# Editing a nanobody against Mini-ribonuclease 3

The surface this nanobody covers on Mini-ribonuclease 3, from Bacillota, is largely helical. One helix presents exposed leucines between a lysine and an aspartate, with a phenylalanine and arginines nearby.

Target sequence: MEQNQAPLCDRGQIQMLAYAYMGDALYDAFVRDRLIRRHPGETAHQLHLRAVRVVRCGAQAKTALGILDSLTPQERDIFRRGRNAKSPTVPKNADVGEYRLATGFEALLGYLHLHGNGERLQEILALCEAQGWEDE

Starting nanobody: EVQLQASGGGLVQAGGSLRLSCAASRSISSFTRTGWYRQAPGKQRELVASIYKDGSTNYPDSVKGRFAISRDNAENTVYLQMNSLKPEDTAVYYCNTISKGLDVFWGQGTQVTVSS

Co-folded model of the target and the binder:
């Protein structure tokens, strides 16, 4: 069943951490799709090991920095606001700076999706892949 | 404000090497990321190498194994070593850097021409 593409209400009603919540799922799905296509003979376990290296906070932080120069001023603002959003907990095994950058990255992705900017979201995801991932 | 000066371009035969320099107007040890990009006529600018504050590097498949990015904090300079050059590497090369505050600064380009 196809889902409607209508955007949600304006961003002032959605917290930056909620955007990151959505962006986490979007990026994970994108990474899995790309890794399966790149490695058609690999098992789910092999694909999982590759995916973990790409979606962990440190890797996402570097990816976010790598695309920052391709963002519009508005998109960079959303990224900064997501990075600066107060999180009640930071995972034990994460560097705080990397976790915050990853959160800003996910917030940008979630924002673009929830505000109906799907073409731009796909452009940004393509830029992320084009930099090269640490999946090996 | 950070000013970047890219230099080291020129004409080289296929199979040859060049080293590009990106000199910064202030200390580069605090930059979160520095990248080298290129733009050939009629094409979009593309990343060819990046180096992060922790020293890790990243390359697209098109140049991996041929290009190497490095930095010299004492000289406030980031280098791009380009080996085994091909005519398709012909482009204007640019560097940029991302400050701790997440501001992006671009340098002027330097022309690299690889003849067959």
């Amino acid at each position: 069943m196809e889902q409607n593409q209508a955007p949600l209400c304006d961003r002032g009603q959605i917290q930056m951490l909620a955007y990151a919540y959505m962006g986490d799922a979007l990026y994970d799905a994108f990474v899995r799709d790309r890794l399966i296509r790149r490695h058609p003979g690999e098992t789910a376990h092999q694909l999982h090991l590759r995916a973990v290296r790409v979606v962990r906070c440190g890797a996402q932080a570097k990816t976010a920095l790598g695309i920052l120069d391709s963002l519009t001023p508005q998109e960079r603002d959303i990224f900064r606001r997501g990075r600066n959003a107060k999180s009640p907990t930071v995972p034990k095994n994460a560097d705080v700076g990397e976790y915050r950058l990853a959160t800003g990255f996910e917030a940008l992705l979630g924002y673009l999706h929830l505000h109906g900017n799907g073409e731009r979201l796909q452009e940004i995801l393509a830029l992320c892949e084009a930099q090269g991932w640490e999946d090996e | 404000e950070v000013q970047l000066q890219a230099s080291g371009g020129g004409l080289v035969q296929a199979g040859g090497s060049l080293r590009l320099s990106c000199a910064a107007s202030r200390s580069i040890s605090s930059f979160t990321r520095t990248g080298w990009y290129r733009q050939a006529p009629g094409k979009q600018r593309e990343l060819v190498a990046s180096i992060y504050k922790d020293g890790s590097t990243n390359y697209p498949d098109s140049v991996k194994g041929r290009f190497a990015i490095s930095r010299d904090n004492a000289e406030n300079t980031v280098y791009l070593q380009m080996n085994s050059l091909k005519p398709e590497d012909t482009a204007v090369y640019y560097c940029n850097t991302i400050s701790k505050g997440l501001d992006v600064f671009w340098g002027q380009g330097t022309q690299v021409t690889v003849s067959s």

The structures and binding effects described here are computed rather than measured, so they may be mistaken. Residues are numbered sequentially along each chain, not by an antibody scheme. Each mutant is made from the running best and compared with it.

## Tyr52Asp

Does Tyr52Asp make the binder–target association less stable?

Yes, it is predicted to become far less stable. In the binder's CDR2, Tyr52 lies against target Lys62 and Leu65 and hydrogen-bonds to the Lys62 backbone. The mutant cannot be placed reliably on the target, which suggests that a negative charge near the lysine is no substitute for the ring. The edit is dropped.

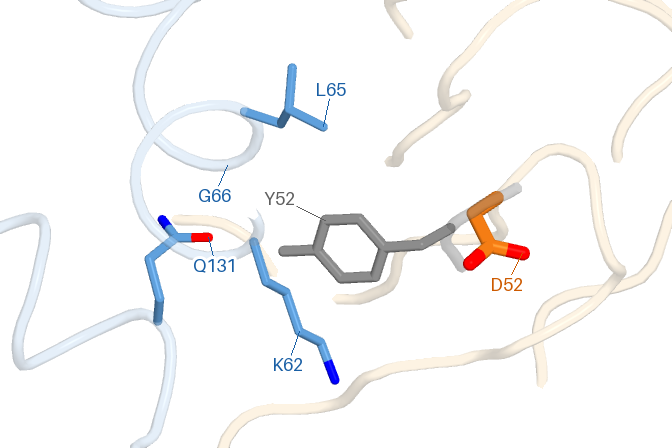
Tyr52Asp, with the old side chain in gray, the new one in orange, and target Lys62, Leu65, Gly66 and Gln131 in blue. The close-ups each come from a single predicted structure, whose polar contacts are dashed; the text counts only contacts that most of the models share.

## Asp54Glu

After Asp54Glu, how well does this nanobody bind?

Far less well than before, the prediction says. Asp54 in CDR2 forms a salt bridge with target Lys62. Glutamate keeps the charge and adds one methylene, yet no trustworthy binding arrangement emerges. Side-chain length may matter here, and aspartate stays.

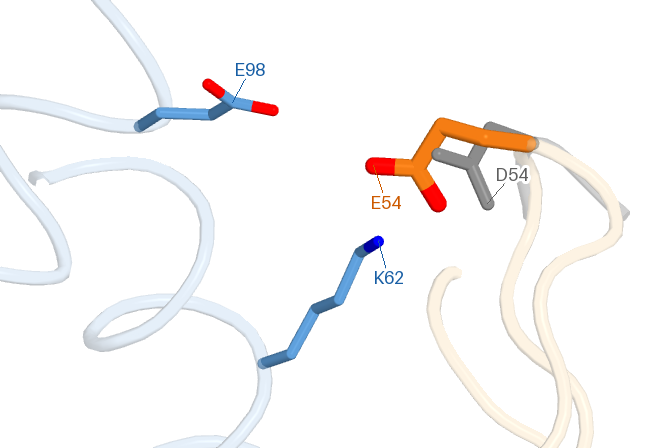
Asp54Glu beside target Lys62 and Glu98.

## Arg33Lys, Ile98Glu and Leu102Met

Would a mutant with Arg33Lys, Ile98Glu and Leu102Met outcompete the running best for the target?

No, it is expected to lose by a wide margin. Arg33 in CDR1 rests on target Leu65 and Gly66. In CDR3, Ile98 covers target Leu65 and Leu68, while Leu102 nestles among target Leu68, Phe79, Arg80 and Arg83. The mutant's placement is too uncertain to show new contacts. Putting a charged glutamate against leucines is a plausible cost, but no edit can be singled out, and none is kept.

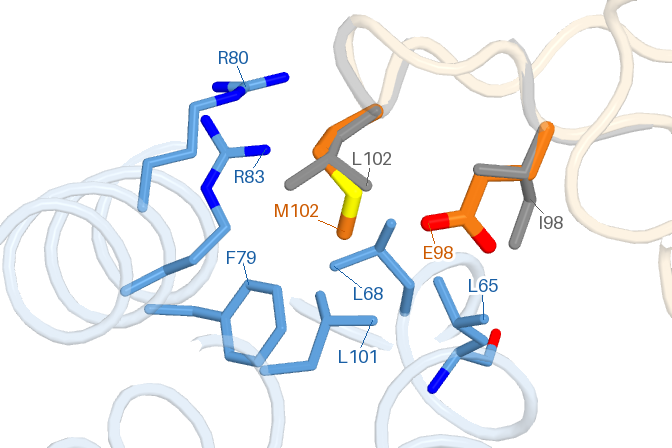
Leu102Met and Ile98Glu, laid onto the earlier design's pose, with target Leu65, Leu68, Phe79 and Arg83.

## Ser56Thr

Does Ser56Thr compromise recognition of the target?

No, predicted recognition is about the same. Ser56 in CDR2 hydrogen-bonds to target Lys62, whereas threonine simply leans against it. Binder Asn58 also loses its hydrogen bonds to the backbone of target Gln131 and Gly132. The new packing may offset those losses, and the starting design remains the running best.

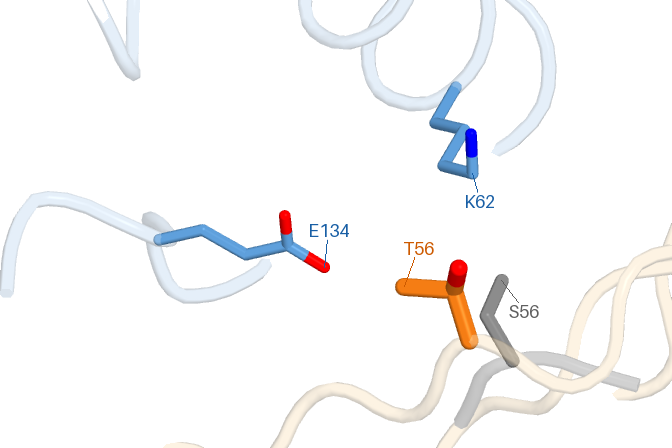
Ser56Thr near target Lys62 and Glu134.

## Thr32Leu

How's binding affected by Thr32Leu?

Positively, with a large predicted gain. Position 32 in CDR1 touches target Leu65 before and after the edit, but a larger, wholly nonpolar side chain probably suits that leucine better. Elsewhere, the backbone of binder Gly101 gains a hydrogen bond to target Arg80, and binder Asn58 loses its bond to the backbone of target Gly132. This mutant becomes the running best.

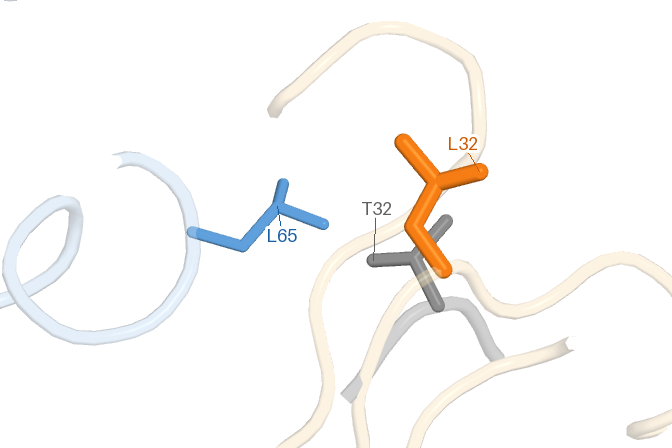
Thr32Leu next to target Leu65.

## Arg33Tyr, Ser56Thr and Leu102Tyr

Do Arg33Tyr, Ser56Thr and Leu102Tyr together make the association less stable?

Yes, the modelled association is much less stable. The edits reach all three CDRs, replacing the arginine over target Leu65 and Gly66, the serine bonded to target Lys62, and the leucine beside target Phe79. No dependable model of the complex results, and the set is discarded. Ser56Thr alone is about neutral in the starting design, so suspicion falls on the tyrosines.

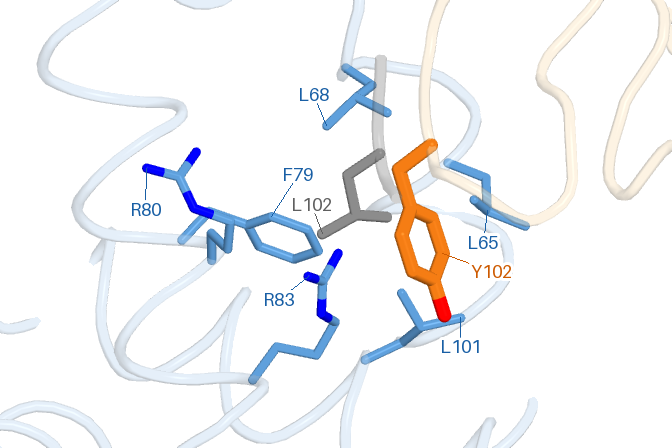
Leu102Tyr, one edit of this mutant, with target Leu68, Phe79, Arg80 and Arg83.

## Leu102Tyr

After Leu102Tyr alone, how well does the nanobody bind?

Probably less well than before, going by the prediction. Tyrosine at this CDR3 position keeps contact with target Arg83 but trades target Leu68, Phe79 and Arg80 for Leu65 and Leu101. Backbone hydrogen bonds also vanish, from binder Lys100 to target Arg83 and from binder Gly101 to target Arg80. The bulky ring seems to disturb how the loop sits, so leucine is retained.

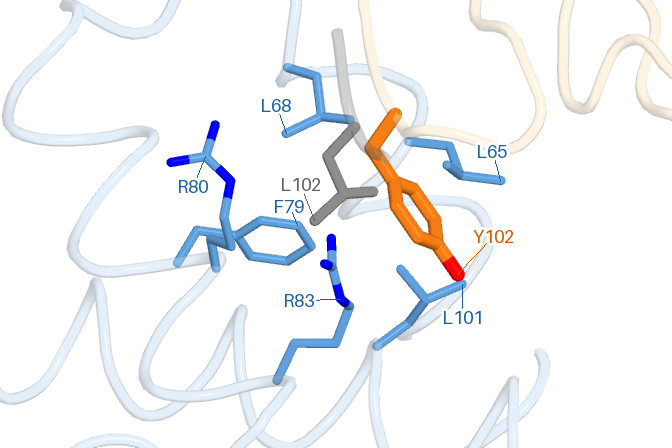
Leu102Tyr among target Leu65, Leu68, Phe79, Arg80, Arg83 and Leu101.

## Arg33Ser

Would the Arg33Ser mutant outcompete the running best?

No, it is predicted to lose. Arginine spans target Leu65 and Gly66, while serine makes no lasting contact and the nanobody shifts. Binder Arg45 gains a salt bridge to target Asp69, but binder Tyr37 loses its hydrogen bond there. Binder Tyr52 also lets go of target Leu65 and the Lys62 backbone. The long arginine may help set the binding orientation, and it stays.

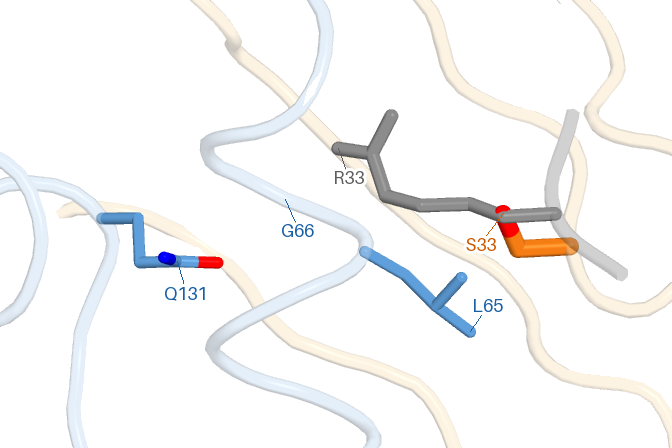
Arg33Ser with target Leu65, Gly66 and Gln131.

## Asn96Tyr, Gly101Asp and Leu102Trp

Do Asn96Tyr, Gly101Asp and Leu102Trp compromise recognition of the target?

Yes, computed recognition suffers badly. In the running best's CDR3, Asn96 hydrogen-bonds to target Asp69, the Gly101 backbone bonds to target Arg80, and Leu102 fills the patch around target Phe79. The mutant has no convincing placement and is set aside. Adding large rings while removing a flexible glycine may distort the loop, though the separate effects are unknown.

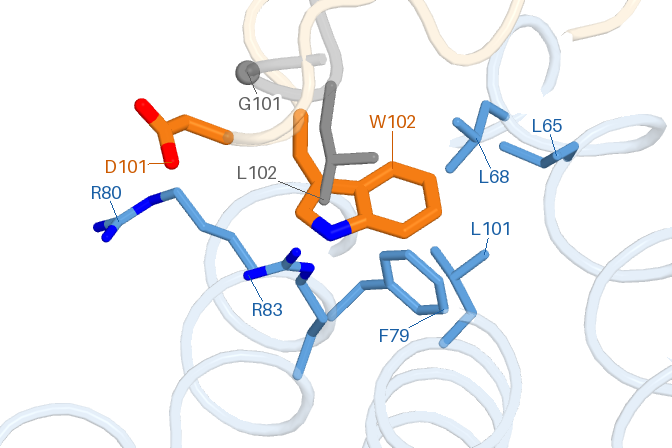
Leu102Trp and Gly101Asp near target Leu68, Phe79, Arg80 and Arg83.

## Arg33Asn, Gly101Asp and Leu102Ile

How's binding affected by Arg33Asn, Gly101Asp and Leu102Ile?

Negatively, and the predicted loss is large. Binder Asn33 reaches target Leu65 but not Gly66. Binder Asp101 only grazes target Arg80 and Arg83 despite its opposite charge, and lacks the glycine's backbone bond. Binder Ile102 keeps the leucine's partners except target Arg80.

Further off, binder Tyr37 and Asn96 lose their hydrogen bonds to target Asp69, as does binder Tyr52 to the target Lys62 backbone. This broad loosening cannot be pinned on one edit, and none carries forward.

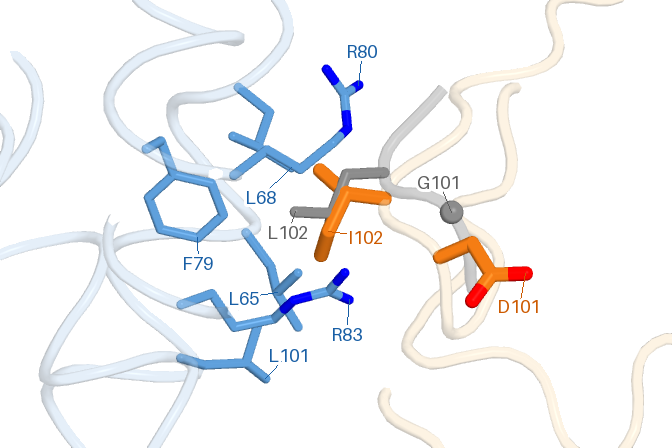
Leu102Ile and Gly101Asp with target Leu68, Phe79, Arg80 and Arg83.

## Leu102Phe

Does Leu102Phe make the complex less stable?

Yes, its predicted stability falls sharply. Phenylalanine keeps the leucine's partners, reaches target Leu101 and makes a backbone hydrogen bond to target Arg76. Binder Arg33 also gains a salt bridge to target Asp69.

However, binder Ile98 leaves target Leu65, binder Lys100 loses its backbone bond to target Arg83, and binder Asp103 loses its salt bridge to target Arg80. As with tyrosine, making room for a ring appears to cost the rest of CDR3. The edit is rejected.

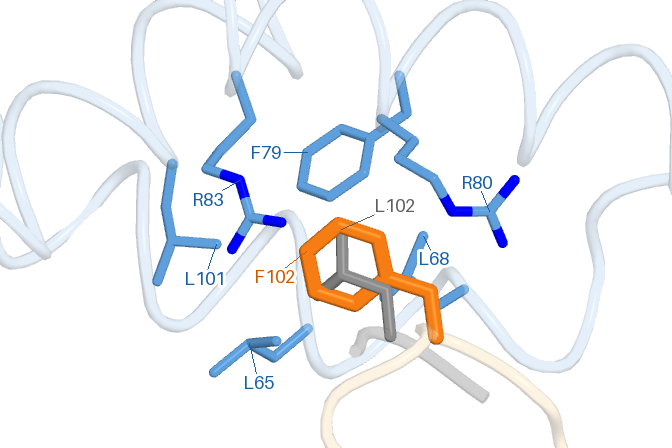
Leu102Phe among target Leu65, Leu68, Phe79, Arg80, Arg83 and Leu101.

## Tyr52Asn

How well does the nanobody bind after Tyr52Asn?

It is expected to bind less well than before. Asparagine merely brushes target Lys62, giving up the tyrosine's hydrogen bond to that residue's backbone and its contact with target Leu65. Together with Tyr52Asp, this suggests that short polar side chains cannot span the gap from CDR2 to the helix. Tyrosine stays.

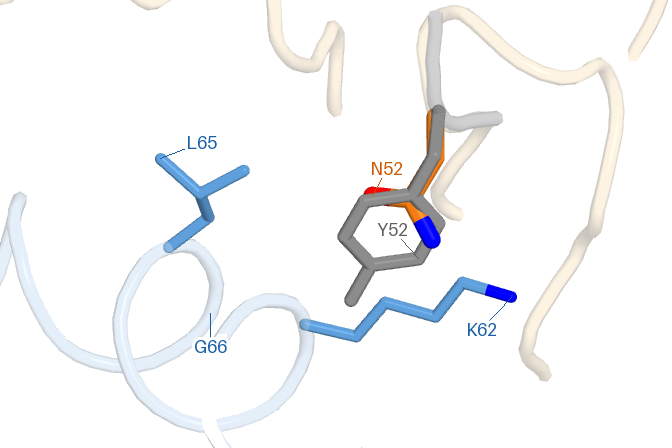
Tyr52Asn facing target Lys62, Leu65 and Gly66.

## Tyr59Arg, Asp103Arg and Val104Ile

Would a mutant with Tyr59Arg, Asp103Arg and Val104Ile outcompete the running best?

Yes, the prediction suggests it would. In CDR2, Tyr59 has no stable contact, whereas Arg59 forms a backbone-to-backbone hydrogen bond with target Gln131. In CDR3, Arg103 gives up the aspartate's salt bridge to target Arg80, and Ile104 sits on target Leu68 and Asp69 as valine does.

Binder Leu47 gains contact with target Gln131, and binder Asn58 moves its hydrogen bond from the backbone of target Gln131 to that of Gly132. Binder Lys100 and Gly101 lose their backbone bonds to the target arginines. A closer fit around target Gln131 may outweigh the losses, but no edit earns individual credit. All three enter the running best.

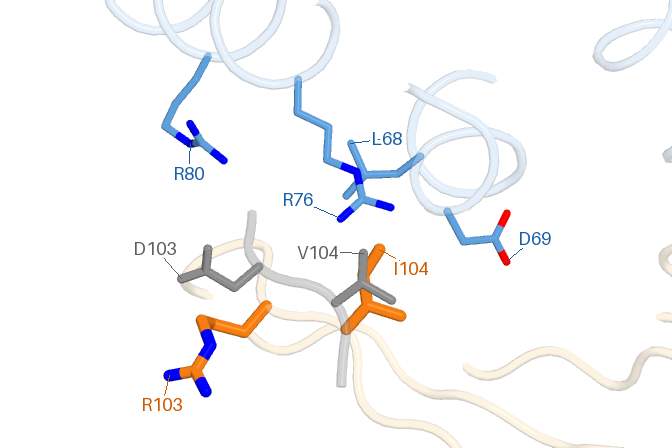
Val104Ile and Asp103Arg with target Leu68, Asp69, Arg76 and Arg80.

## Ser50Phe

Does Ser50Phe compromise recognition of the target?

Yes, modelled recognition is poorer. Ser50 in CDR2 scarcely reaches target Gln131, while phenylalanine presses on both Gln131 and Gly66. Binder Arg33 leaves target Gly66, instead bonding to the Leu65 backbone and forming a salt bridge with Asp69. Binder Asn58 regains its bond to the target Gln131 backbone. The ring may displace the arginine from a better position, but these mostly added contacts do not clearly explain the loss. Serine is kept.

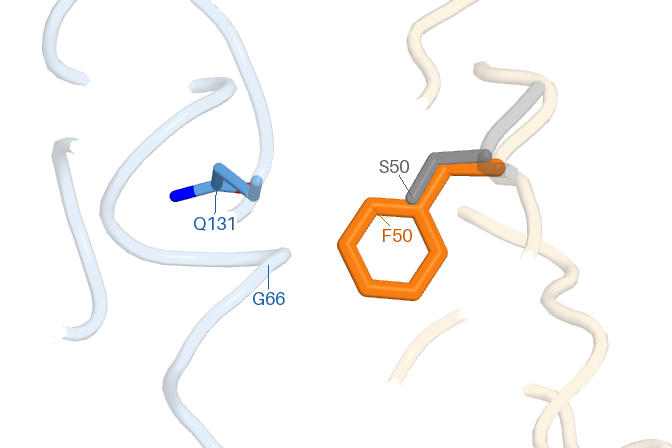
Ser50Phe beside target Gly66 and Gln131.

## Asp54Glu on the current design

How's binding affected by Asp54Glu in this background?

Negatively, according to the prediction. This time the mutant can be placed, and binder Glu54 keeps the salt bridge to target Lys62. Nearby, binder Asn58 loses its hydrogen bond and packing with target Gly132. With glutamate disfavored in both backgrounds, the shorter acid probably lets CDR2 sit better, and it remains.

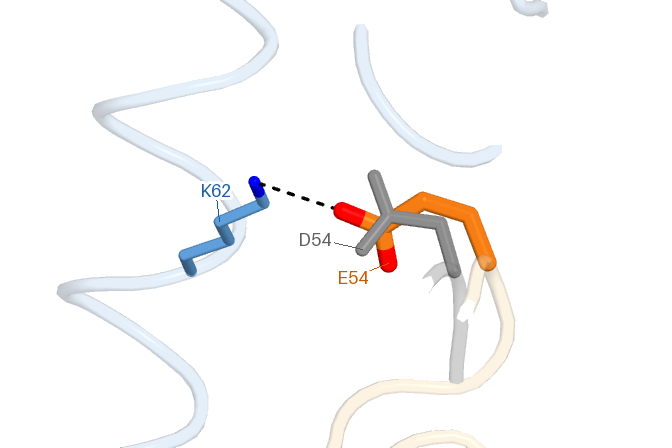
Asp54Glu with target Lys62.

## Asn58Arg

Does Asn58Arg make the binder–target association less stable?

No, it is predicted to become more stable. Asn58 in CDR2 engages only target Gly132. Arginine reaches much further across the target: it hydrogen-bonds to Thr63 and the backbones of Ala59 and Trp133, lies along Lys62, Trp133 and Glu134, and forms a salt bridge with Asp135.

Binder Ser56 now touches target Asp135, and binder Thr57 pairs backbones with target Glu136. A long, positive side chain appears to suit this acidic tail, even though binder Asp54 ends up near the like charge of target Asp135. The edit is carried forward.

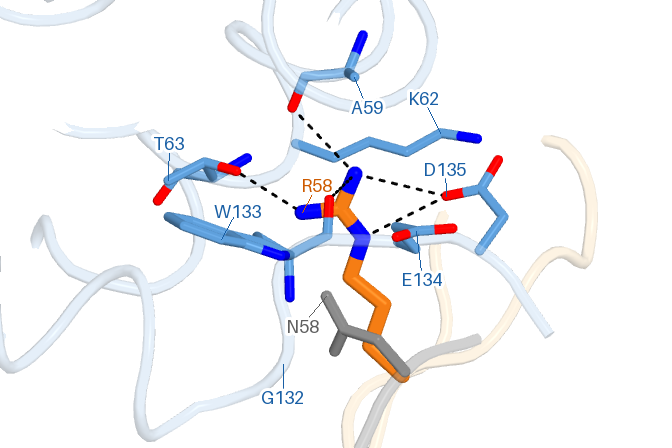
Asn58Arg with target Ala59, Lys62, Thr63, Gly132, Trp133, Glu134 and Asp135.

## The resulting design

The overall best carries Thr32Leu, Asn58Arg, Tyr59Arg, Asp103Arg and Val104Ile. It is predicted to bind far better than the starting nanobody, and its interface is modelled with confidence.

Final sequence: EVQLQASGGGLVQAGGSLRLSCAASRSISSFLRTGWYRQAPGKQRELVASIYKDGSTRRPDSVKGRFAISRDNAENTVYLQMNSLKPEDTAVYYCNTISKGLRIFWGQGTQVTVSS

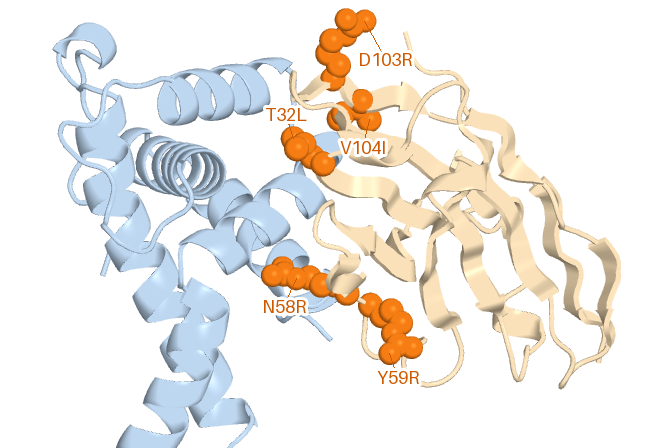
The whole final complex, with the target in pale blue, the binder in pale orange and the side chains that differ from the start as orange spheres.

## What does this target want from a binder?

The predictions favor aliphatic side chains over target Leu65 and Leu68, supplied by binder Leu32, Ile98 and Ile104, with binder Leu102 against target Phe79 and Arg83. Among these, only Leu32 is isolated as a gain. Beside them, binder Arg33 and Tyr52 lay large side chains along the helix, the short acid of binder Asp54 pairs with target Lys62, and binder Tyr37 and Asn96 hydrogen-bond to target Asp69.

At the target's acidic tail, the predictions favor arginine at binder position 58. In the final model, binder Arg59 also forms a salt bridge there, with target Glu136.

They disfavor short polar residues at binder positions 33 and 52, glutamate at 54, phenylalanine at 50 and aromatic rings at 102. Extra contacts from a larger side chain can come at its neighbors' expense, so they do not by themselves mean better predicted binding.